# Mutating a minibinder against an Actinomadura DUF4440 protein

Our target is a DUF4440 domain-containing protein from Actinomadura.

Target sequence: MDFAETLISLEYELWTAMTAPTRREAFFEERLIDEGGLTVMAPLCMIDRETVLKEAAAAPPVLEFELDDPRVIRQTDDSALVVYMMTHRREGHPKLVGGVTSAYLRRDGKWWLAYHQVTPYGEA

Starting binder: MVIPASREDARALLALHRSGLPSLEQDYDEAVADGGPESRREARQLFFLIQDIRADIAALEEYLASR

Co-folded model of the target and the binder:
């Protein structure tokens, strides 16, 4: 699997993990950058790894999702963005259109999710 | 209130996000110039994604400035 295919596959794994609480925790434990990591950022603040894990465990499960042509933008051999528009629906909520920006850093041959933002743009 | 995970990682993320804009902006300009139906759909997607990245940059700059 090439570099871009690897990162796009990780984005699909992330959204698949959002469909079940136990899968979310396992994904983030495996892939969320560890040391002092910068993780999911709300528009006005940055949150740490511990807070991301707690909030991911509490969020309503994603019942369906669809990514639209994810793009990988390479900065270096060890750093890249994955960006795409997507739709998702969480239990008890309407289906939303969102933009996603995920940043990945490679350390010791492993890709780590260092930043992940989902921006809602309205109902689908 | 700032949660200090790592200023070094925040700087790296800022640089990474900044590096992502030129290619997206070029793709946006090319899609607008083309103007066909597929290109209009692409331009709309790129518009939102570019705005997202610009917002990320602003948030990272604000985080790094809040010492």
């Amino acid at each position: 699997m090439d570099f871009a295919e690897t990162l796009i596959s990780l984005e699909y794994e992330l959204w698949t993990a959002m469909t079940a609480p136990t899968r979310r925790e396992a994904f983030f434990e495996e892939r969320l950058i560890d040391e002092g990591g910068l993780t999911v950022m709300a528009p006005l603040c940055m949150i740490d790894r511990e807070t991301v894990l707690k909030e991911a465990a509490a969020a309503p499960p994603v019942l369906e999702f669809e990514l639209d042509d994810p793009r990988v933008i390479r900065q270096t051999d060890d750093s890249a963005l994955v960006v795409y528009m997507m739709t998702h629906r969480r239990e008890g909520h309407p289906k939303l259109v969102g933009g996603v920006t995920s940043a990945y850093l490679r350390r010791d041959g492993k890709w780590w999710l260092a930043y992940h933002q989902v921006t809602p743009y309205g109902e689908a | 209130m700032v949660i200090p995970a790592s200023r070094e990682d925040a700087r790296a993320l800022l640089a990474l996000h900044r590096s992502g804009l030129p290619s997206l902006e070029q793709d946006y300009d090319e899609a607008v110039a083309d103007g066909g139906p597929e290109s209009r759909r692409e331009a709309r997607q790129l518009f939102f994604l570019i705005q997202d990245i610009r917002a990320d940059i602003a948030a990272l700059e604000e985080y790094l400035a809040s010492r």

Every structure and binding effect here is a computed estimate that experiments would still need to confirm.

## Trial 1: A10T and H17W

We begin in the binder's first helix, where A10 has no lasting contact with the target and H17 rests against the target's L81 and Y115. Scored against the parent, our starting design, the A10T/H17W variant is predicted to bind worse, so we set it aside.

The tryptophan reaches further, adding the target's T101 and A103, and small gains appear elsewhere. But the binder's D9 loses its salt bridge to target R107, and its L13 and L16 let go of target A114 and S79. The larger ring may be nudging the helix out of place, though we cannot exclude A10T.

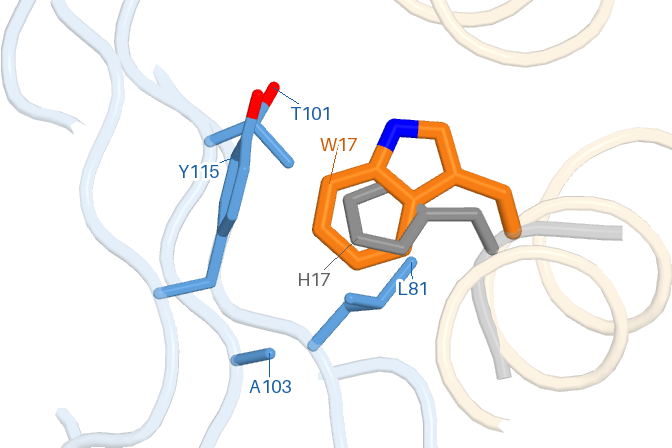
H17W beside target L81, T101, A103 and Y115, with the old side chain gray, the new one orange and target residues blue. These views use one predicted model apiece and draw its polar contacts as dashes; some don't hold up in repeat predictions, and the text doesn't count them.

## Trial 2: S23Y and L24K

Further along that helix, S23 grazes the target's I73, and L24 sits against it. What S23Y and L24K do to predicted binding is weaken it sharply. We keep the parent.

The variant finds no reliable placement on the target. Lysine brings a charge to a hydrophobic contact, and tyrosine adds considerable bulk; either could be responsible.

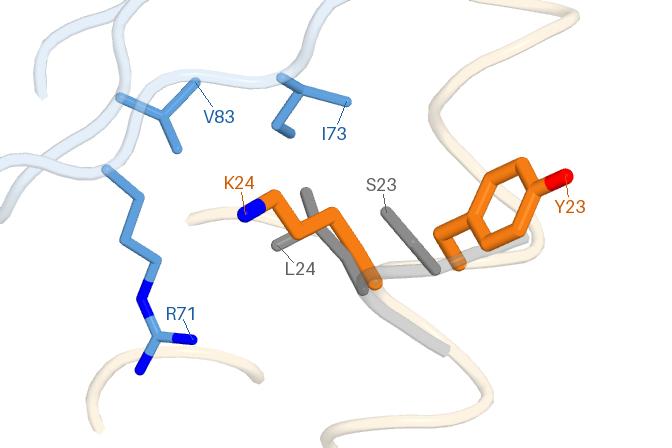
S23Y and L24K, overlaid on the parent's pose, near target R71, I73 and V83.

## Trial 3: F48H

In the binder's second helix, F48 lies against the target's M85 and Y121, with a backbone hydrogen bond to Y121. For this target, F48H comes out as favorable in the prediction, and it becomes our parent.

Histidine keeps all those contacts, while the binder's L24 picks up target V83. Perhaps a smaller, more polar ring settles here more easily, but the contacts alone do not explain the gain.

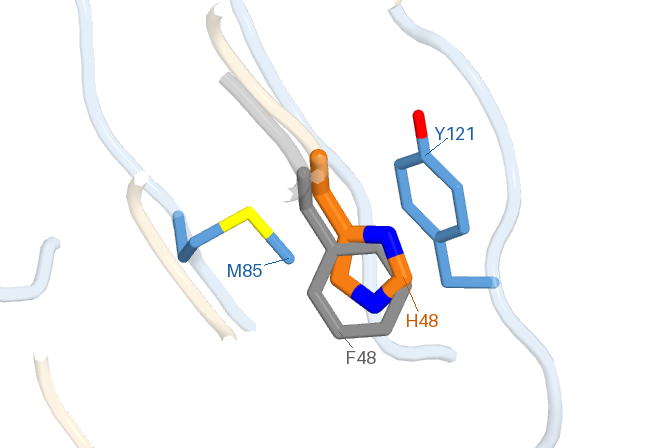
F48H with target M85 and Y121.

## Trial 4: G20Q

Back in the first helix, G20 just brushes the target's I73 and L81. With G20Q, interaction with the target is expected to be strongly disfavored. The glycine stays.

No dependable complex emerges, and here a single mutation is responsible. Glycine has no side chain, so it probably lets the helix approach the target's strands more closely than glutamine can.

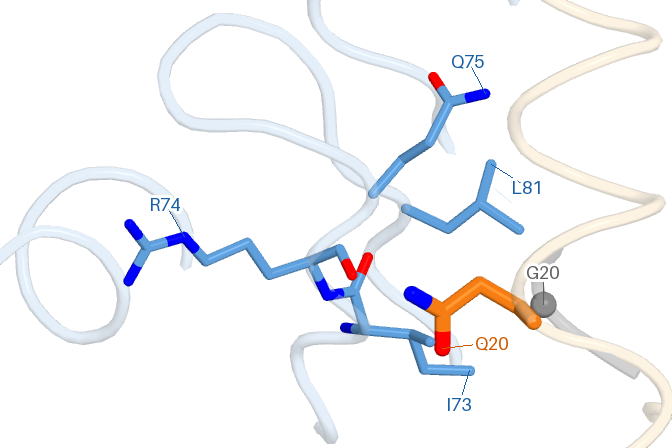
G20Q, overlaid on the parent's pose, near target I73, R74, Q75 and L81.

## Trial 5: V2F and R41N

V2 is in the binder's opening loop, and R41 is in its second helix. Neither holds on to the target in this parent, although R41 pairs with target D68 in the starting design. We compare V2F/R41N with the parent, and its predicted binding is about equivalent, so we carry neither forward.

F2 skims the target's M46, and N41 finds no regular partner. Apparently little is gained or lost at either site.

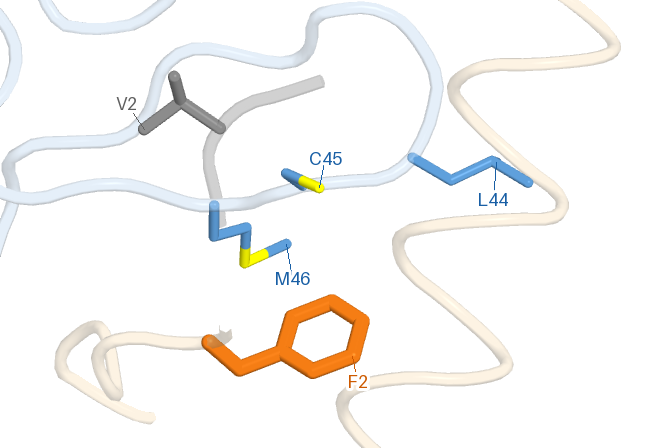
V2F near target L44, C45 and M46, with the parent overlaid on the variant's pose.

## Trial 6: S19Y

S19, in the first helix, touches the target's Q75. The computed effect of S19Y is to weaken binding, so we retain serine.

Tyrosine keeps Q75 and adds the target's I73, which shows that extra contact need not help. The contacts leave the loss unexplained, though a large ring may be awkward so near the close approach at binder G20.

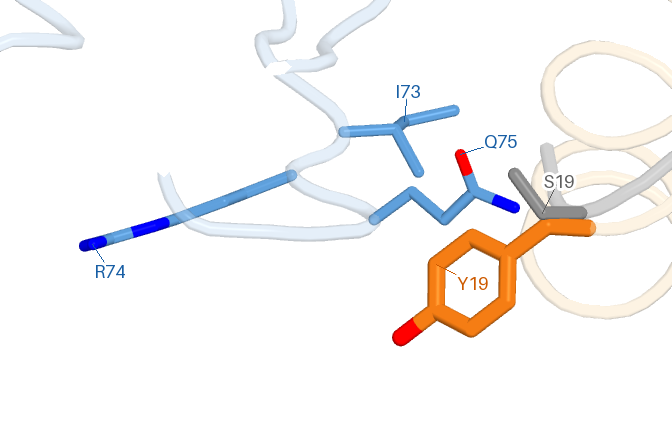
S19Y beside target I73, R74 and Q75.

## Trial 7: M1D

The binder's first residue, M1, leans on the target's M46. For M1D, the prediction is essentially no effect, and the parent stands.

Aspartate gives up that contact without forming another. A chain end is often mobile, which may be why its hydrophobic contact is worth so little.

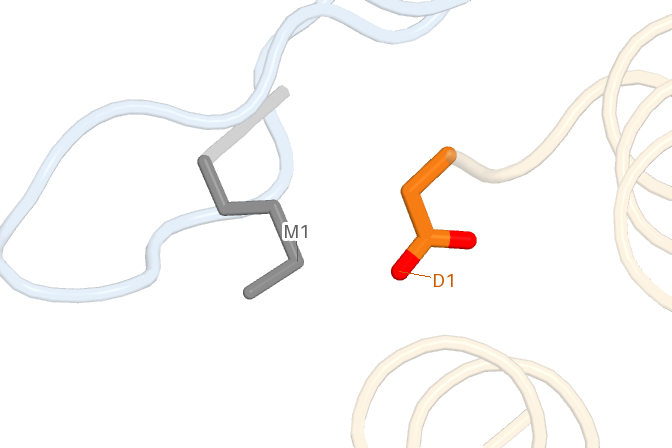
M1D, with the parent overlaid on the variant's pose and no target residue close enough to draw.

## Trial 8: G20L and D56N

We return to G20, beside the target's I73 and L81, and also mutate D56 in the second helix, which touches and hydrogen-bonds to target Y115. Under G20L/D56N, the modelled interaction is heavily disfavored, and we drop the pair.

There is no trustworthy pose to inspect. Leucine, like glutamine before it, probably needs more room than position 20 offers. We cannot read off what D56N would do alone.

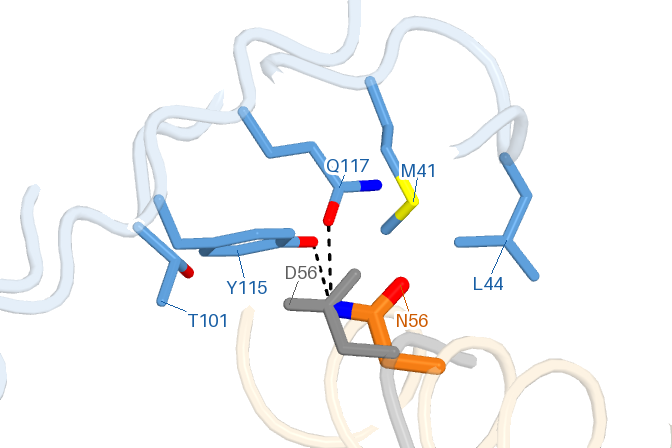
D56N among target M41, L44, T101, Y115 and Q117.

## Trial 9: V2Q and R41E

Now we try V2Q and R41E, again at binder positions without persistent contacts in the parent. Set against that parent, the variant is predicted to bind far worse, and we discard it.

Its placement on the target is uncertain. Since phenylalanine and asparagine are tolerated at these sites, charge is a reasonable suspect: E41 could repel the target's D68. The two mutations remain unseparated, however.

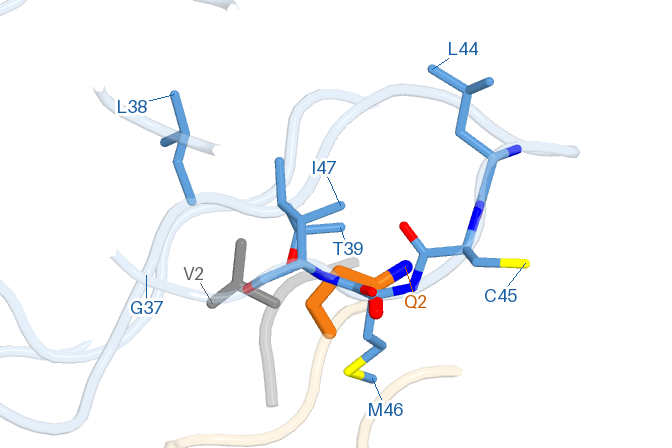
V2Q, overlaid on the parent's pose, near target G37, L38, T39, M46 and I47.

## Trial 10: V2N

Here the loop residue V2, which has no regular target partner, changes alone. What V2N does to predicted binding is leave it much as it is. We stay with valine.

Asparagine only grazes the target's I47. An amide is evidently acceptable here, which adds to our suspicion of R41E in the previous trial.

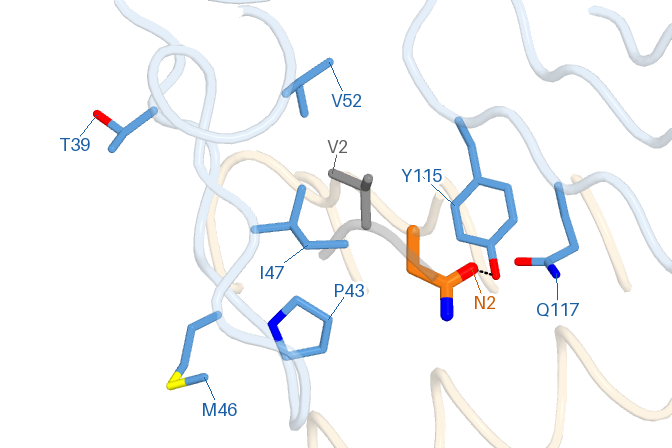
V2N with target residues including T39, P43, M46 and I47.

## Trial 11: V2T and L24F

We pair V2T, at that same unengaged loop position, with L24F, where the leucine contacts the target's I73 and V83. The prediction for this pair is highly unfavorable, so the parent remains.

The binder no longer adopts a convincing pose. Position 2 has accepted quite different side chains, making L24F the likelier cause. Phenylalanine is hydrophobic too, but its rigid ring may not fit where leucine does.

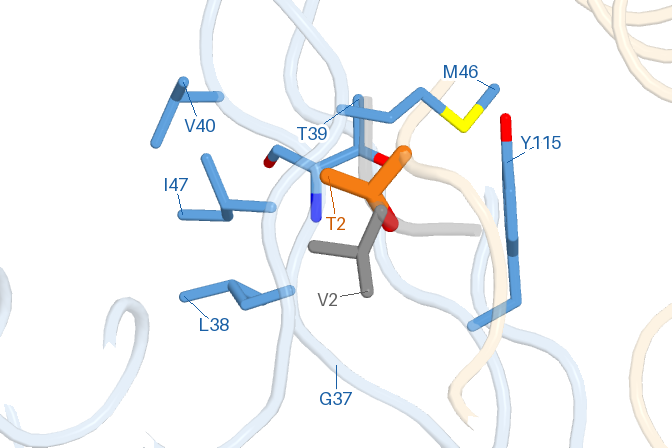
V2T, overlaid on the parent's pose, near target L38, T39, V40, M46 and I47.

## Trial 12: M1G and D56Q

The binder's M1 rests on target M46, and its D56 lies against target Y115 and hydrogen-bonds to it. With M1G and D56Q, interaction with the target is expected to be favored. We carry both forward.

G1 lightly touches the target's M46, I47 and D48. Q56 now hydrogen-bonds to target T101 and nestles among T101, Y115 and Q117, while the binder's H17 loses target L81. Glutamine is longer than aspartate and can donate as well as accept hydrogen bonds, which plausibly suits this polar patch. Still, neither mutation is tested alone.

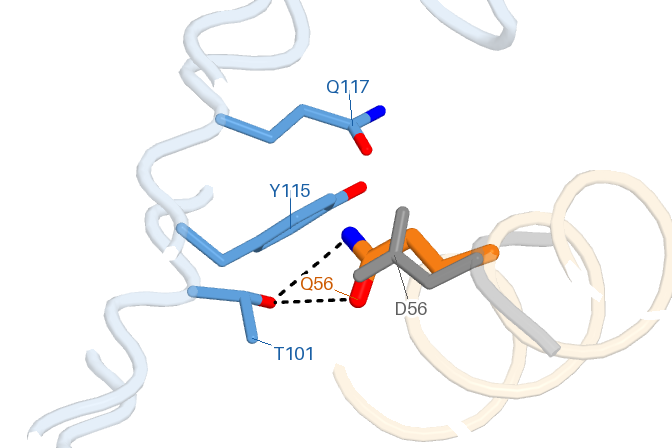
D56Q among target T101, Y115 and Q117.

## Trial 13: S19R and L24F

In the first helix, S19 meets the target's Q75, and L24 meets its I73 and V83. Measured only by prediction against the new parent, S19R/L24F binds far worse, and we take neither.

The binder shifts. R19 has no lasting partner, and F24 trades target V83 for L81. New hydrogen bonds form to target Y115 and R71, but the binder's L16 pulls away from target A80, L81 and A103. Bulk at either mutated position could unseat the helix, consistent with the earlier trials at both.

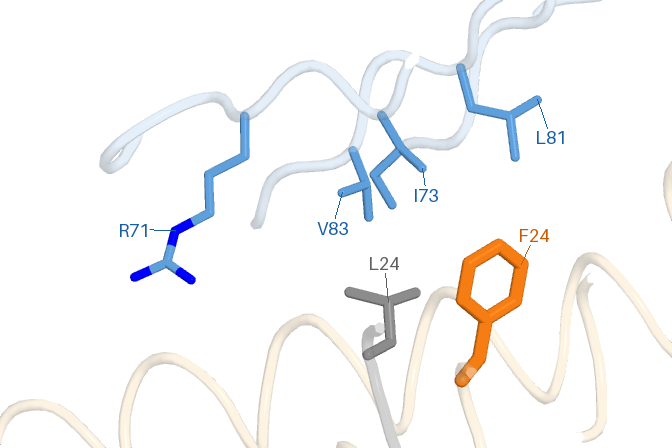
L24F with target R71, I73, L81 and V83.

## Trial 14: D52E and L60A

In the second helix, D52 lies against the target's T119 and Y121 and hydrogen-bonds to Y121, while L60 skims target M46. Together, D52E and L60A are computed to weaken binding greatly. The parent is unchanged.

E52 hydrogen-bonds to target Q117, T119 and Y121, and A60 brushes target L44. Yet the pose moves: despite fresh contacts elsewhere, the binder's L16 loses target Q75 and A80, and its H48 loses the backbone bond to Y121. The longer acid may gain its bonds at the expense of the overall fit, though L60A could contribute.

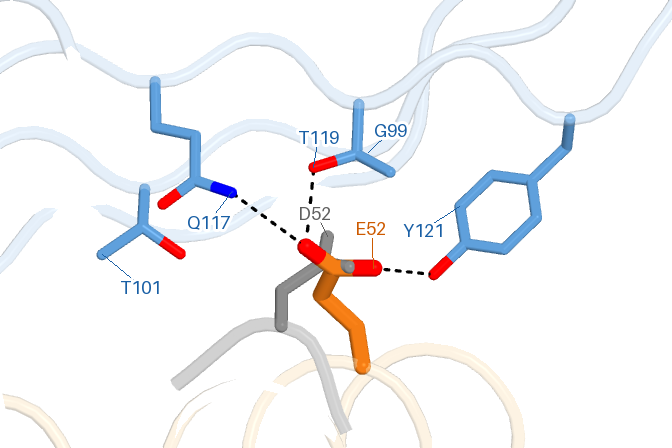
D52E with target G99, T101, Q117, T119 and Y121.

## Trial 15: I3M and S6P

In the opening loop, I3 makes glancing contact with the target's D48, and S6 has no consistent partner. I3M with S6P is favorable in the prediction, giving us a new parent.

M3 still only grazes D48, while P6 settles against the target's G36. Proline restricts the backbone and may steady the loop just before the first helix. That is an inference, since both mutations arrive together.

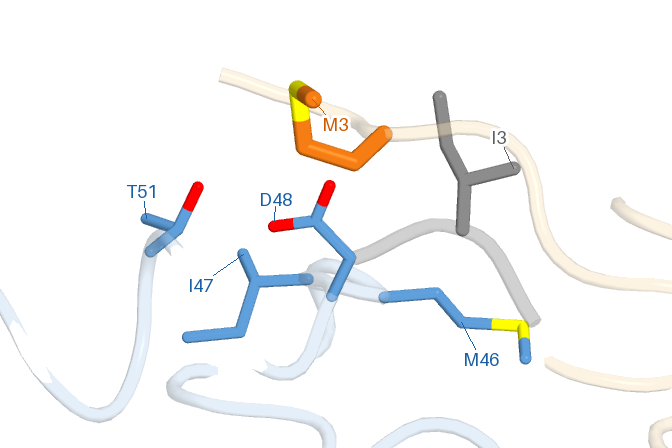
I3M near target M46, I47, D48 and T51, with the previous parent overlaid on the variant's pose.

## Trial 16: D27I and D52I

The binder's D27, in the first helix, forms a salt bridge with target R71. Its D52 touches target T119 and hydrogen-bonds to Y121. Under D27I/D52I, the expected interaction is severely disfavored, and both aspartates stay.

We get no credible pose. An isoleucine side chain can make neither a salt bridge nor a hydrogen bond, so either loss, or both, may be to blame.

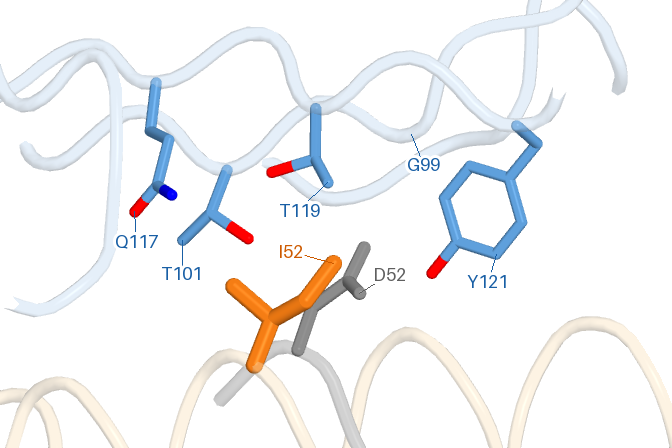
D52I near target G99, T101, Q117, T119 and Y121.

## Trial 17: D52E

Now D52E comes alone, replacing the aspartate that sits against target T119 and bonds to Y121. Compared with the parent, this variant is predicted to bind far worse. We keep aspartate.

Glutamate preserves those contacts and adds the target's G99, so the contacts do not reveal the problem. The charge is the same, which points to the extra length. This also suggests that D52E could account for trial 14 without L60A.

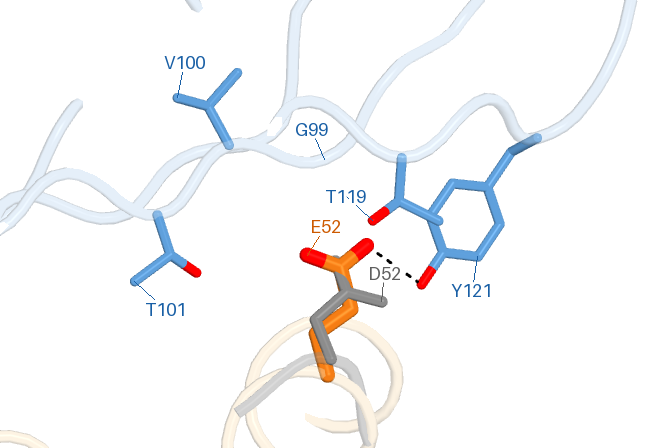
D52E beside target G99, V100, T101, T119 and Y121.

## Trial 18: A10L and E42K

A10, in the first helix, just reaches the target's L38, and E42, in the second, forms a salt bridge with target R71. A10L and E42K leave predicted binding about where it is, so we adopt neither.

L10 makes fuller contact with L38. K42 finds a salt bridge to target D69 but sits near the like-charged R71, and the binder's L46 loses touch with R71. Gains and losses may simply cancel.

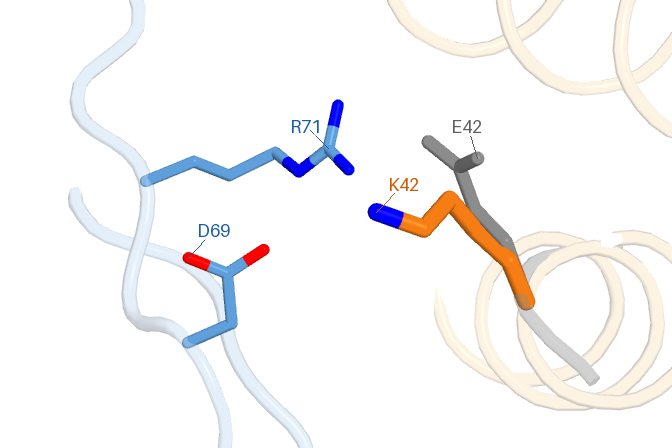
E42K with target D69 and R71.

## What this target wants

Our best design comes from trial 15. It carries M1G, I3M, S6P, F48H and D56Q, and is predicted to bind far better than the start, with a confidently modelled interface.

Final binder: GVMPAPREDARALLALHRSGLPSLEQDYDEAVADGGPESRREARQLFHLIQDIRAQIAALEEYLASR

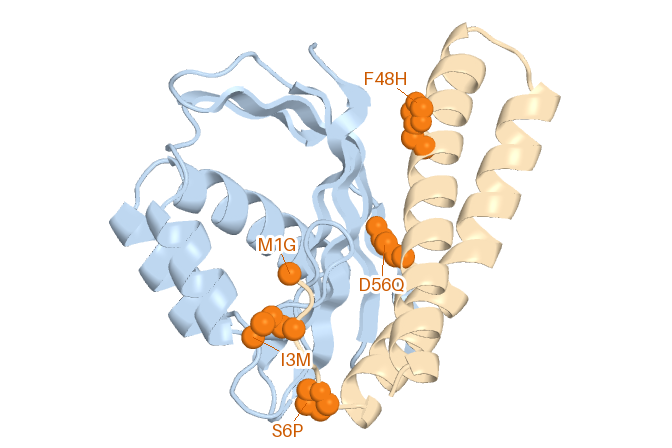
The final complex, with the target pale blue, the binder pale orange and side chains that differ from the start as orange spheres.

The predictions favor leucines laid across the target's strands: binder L13 at target A114 and Y115, L16 at L81 and A103, L24 at I73 and V83, and L49 at V83 to M85. Of these, only L24 is mutated, and every variant with lysine or phenylalanine there fares badly, always alongside another mutation. Nearby, the models prefer glycine at binder position 20 and a small residue at 19.

On the polar side, they favor histidine at binder position 48 and the short aspartate at 52, both against target Y121. The best design also has Q56 reaching target T101 and P6 against target G36, each introduced with a companion mutation. Binder D27 and E42 pair with target R71, and binder R41 with target D68, although positions 41 and 42 tolerate some change. The binder's first two residues appear forgiving.

The predictions argue against added bulk at binder positions 19, 20 and 24, against lengthening D52, and more tentatively against tryptophan at 17, an acid at 41, or hydrophobic replacements for D27 and D52. Above all, they favor side chains that fit the existing pose, even over larger ones that touch more of the target.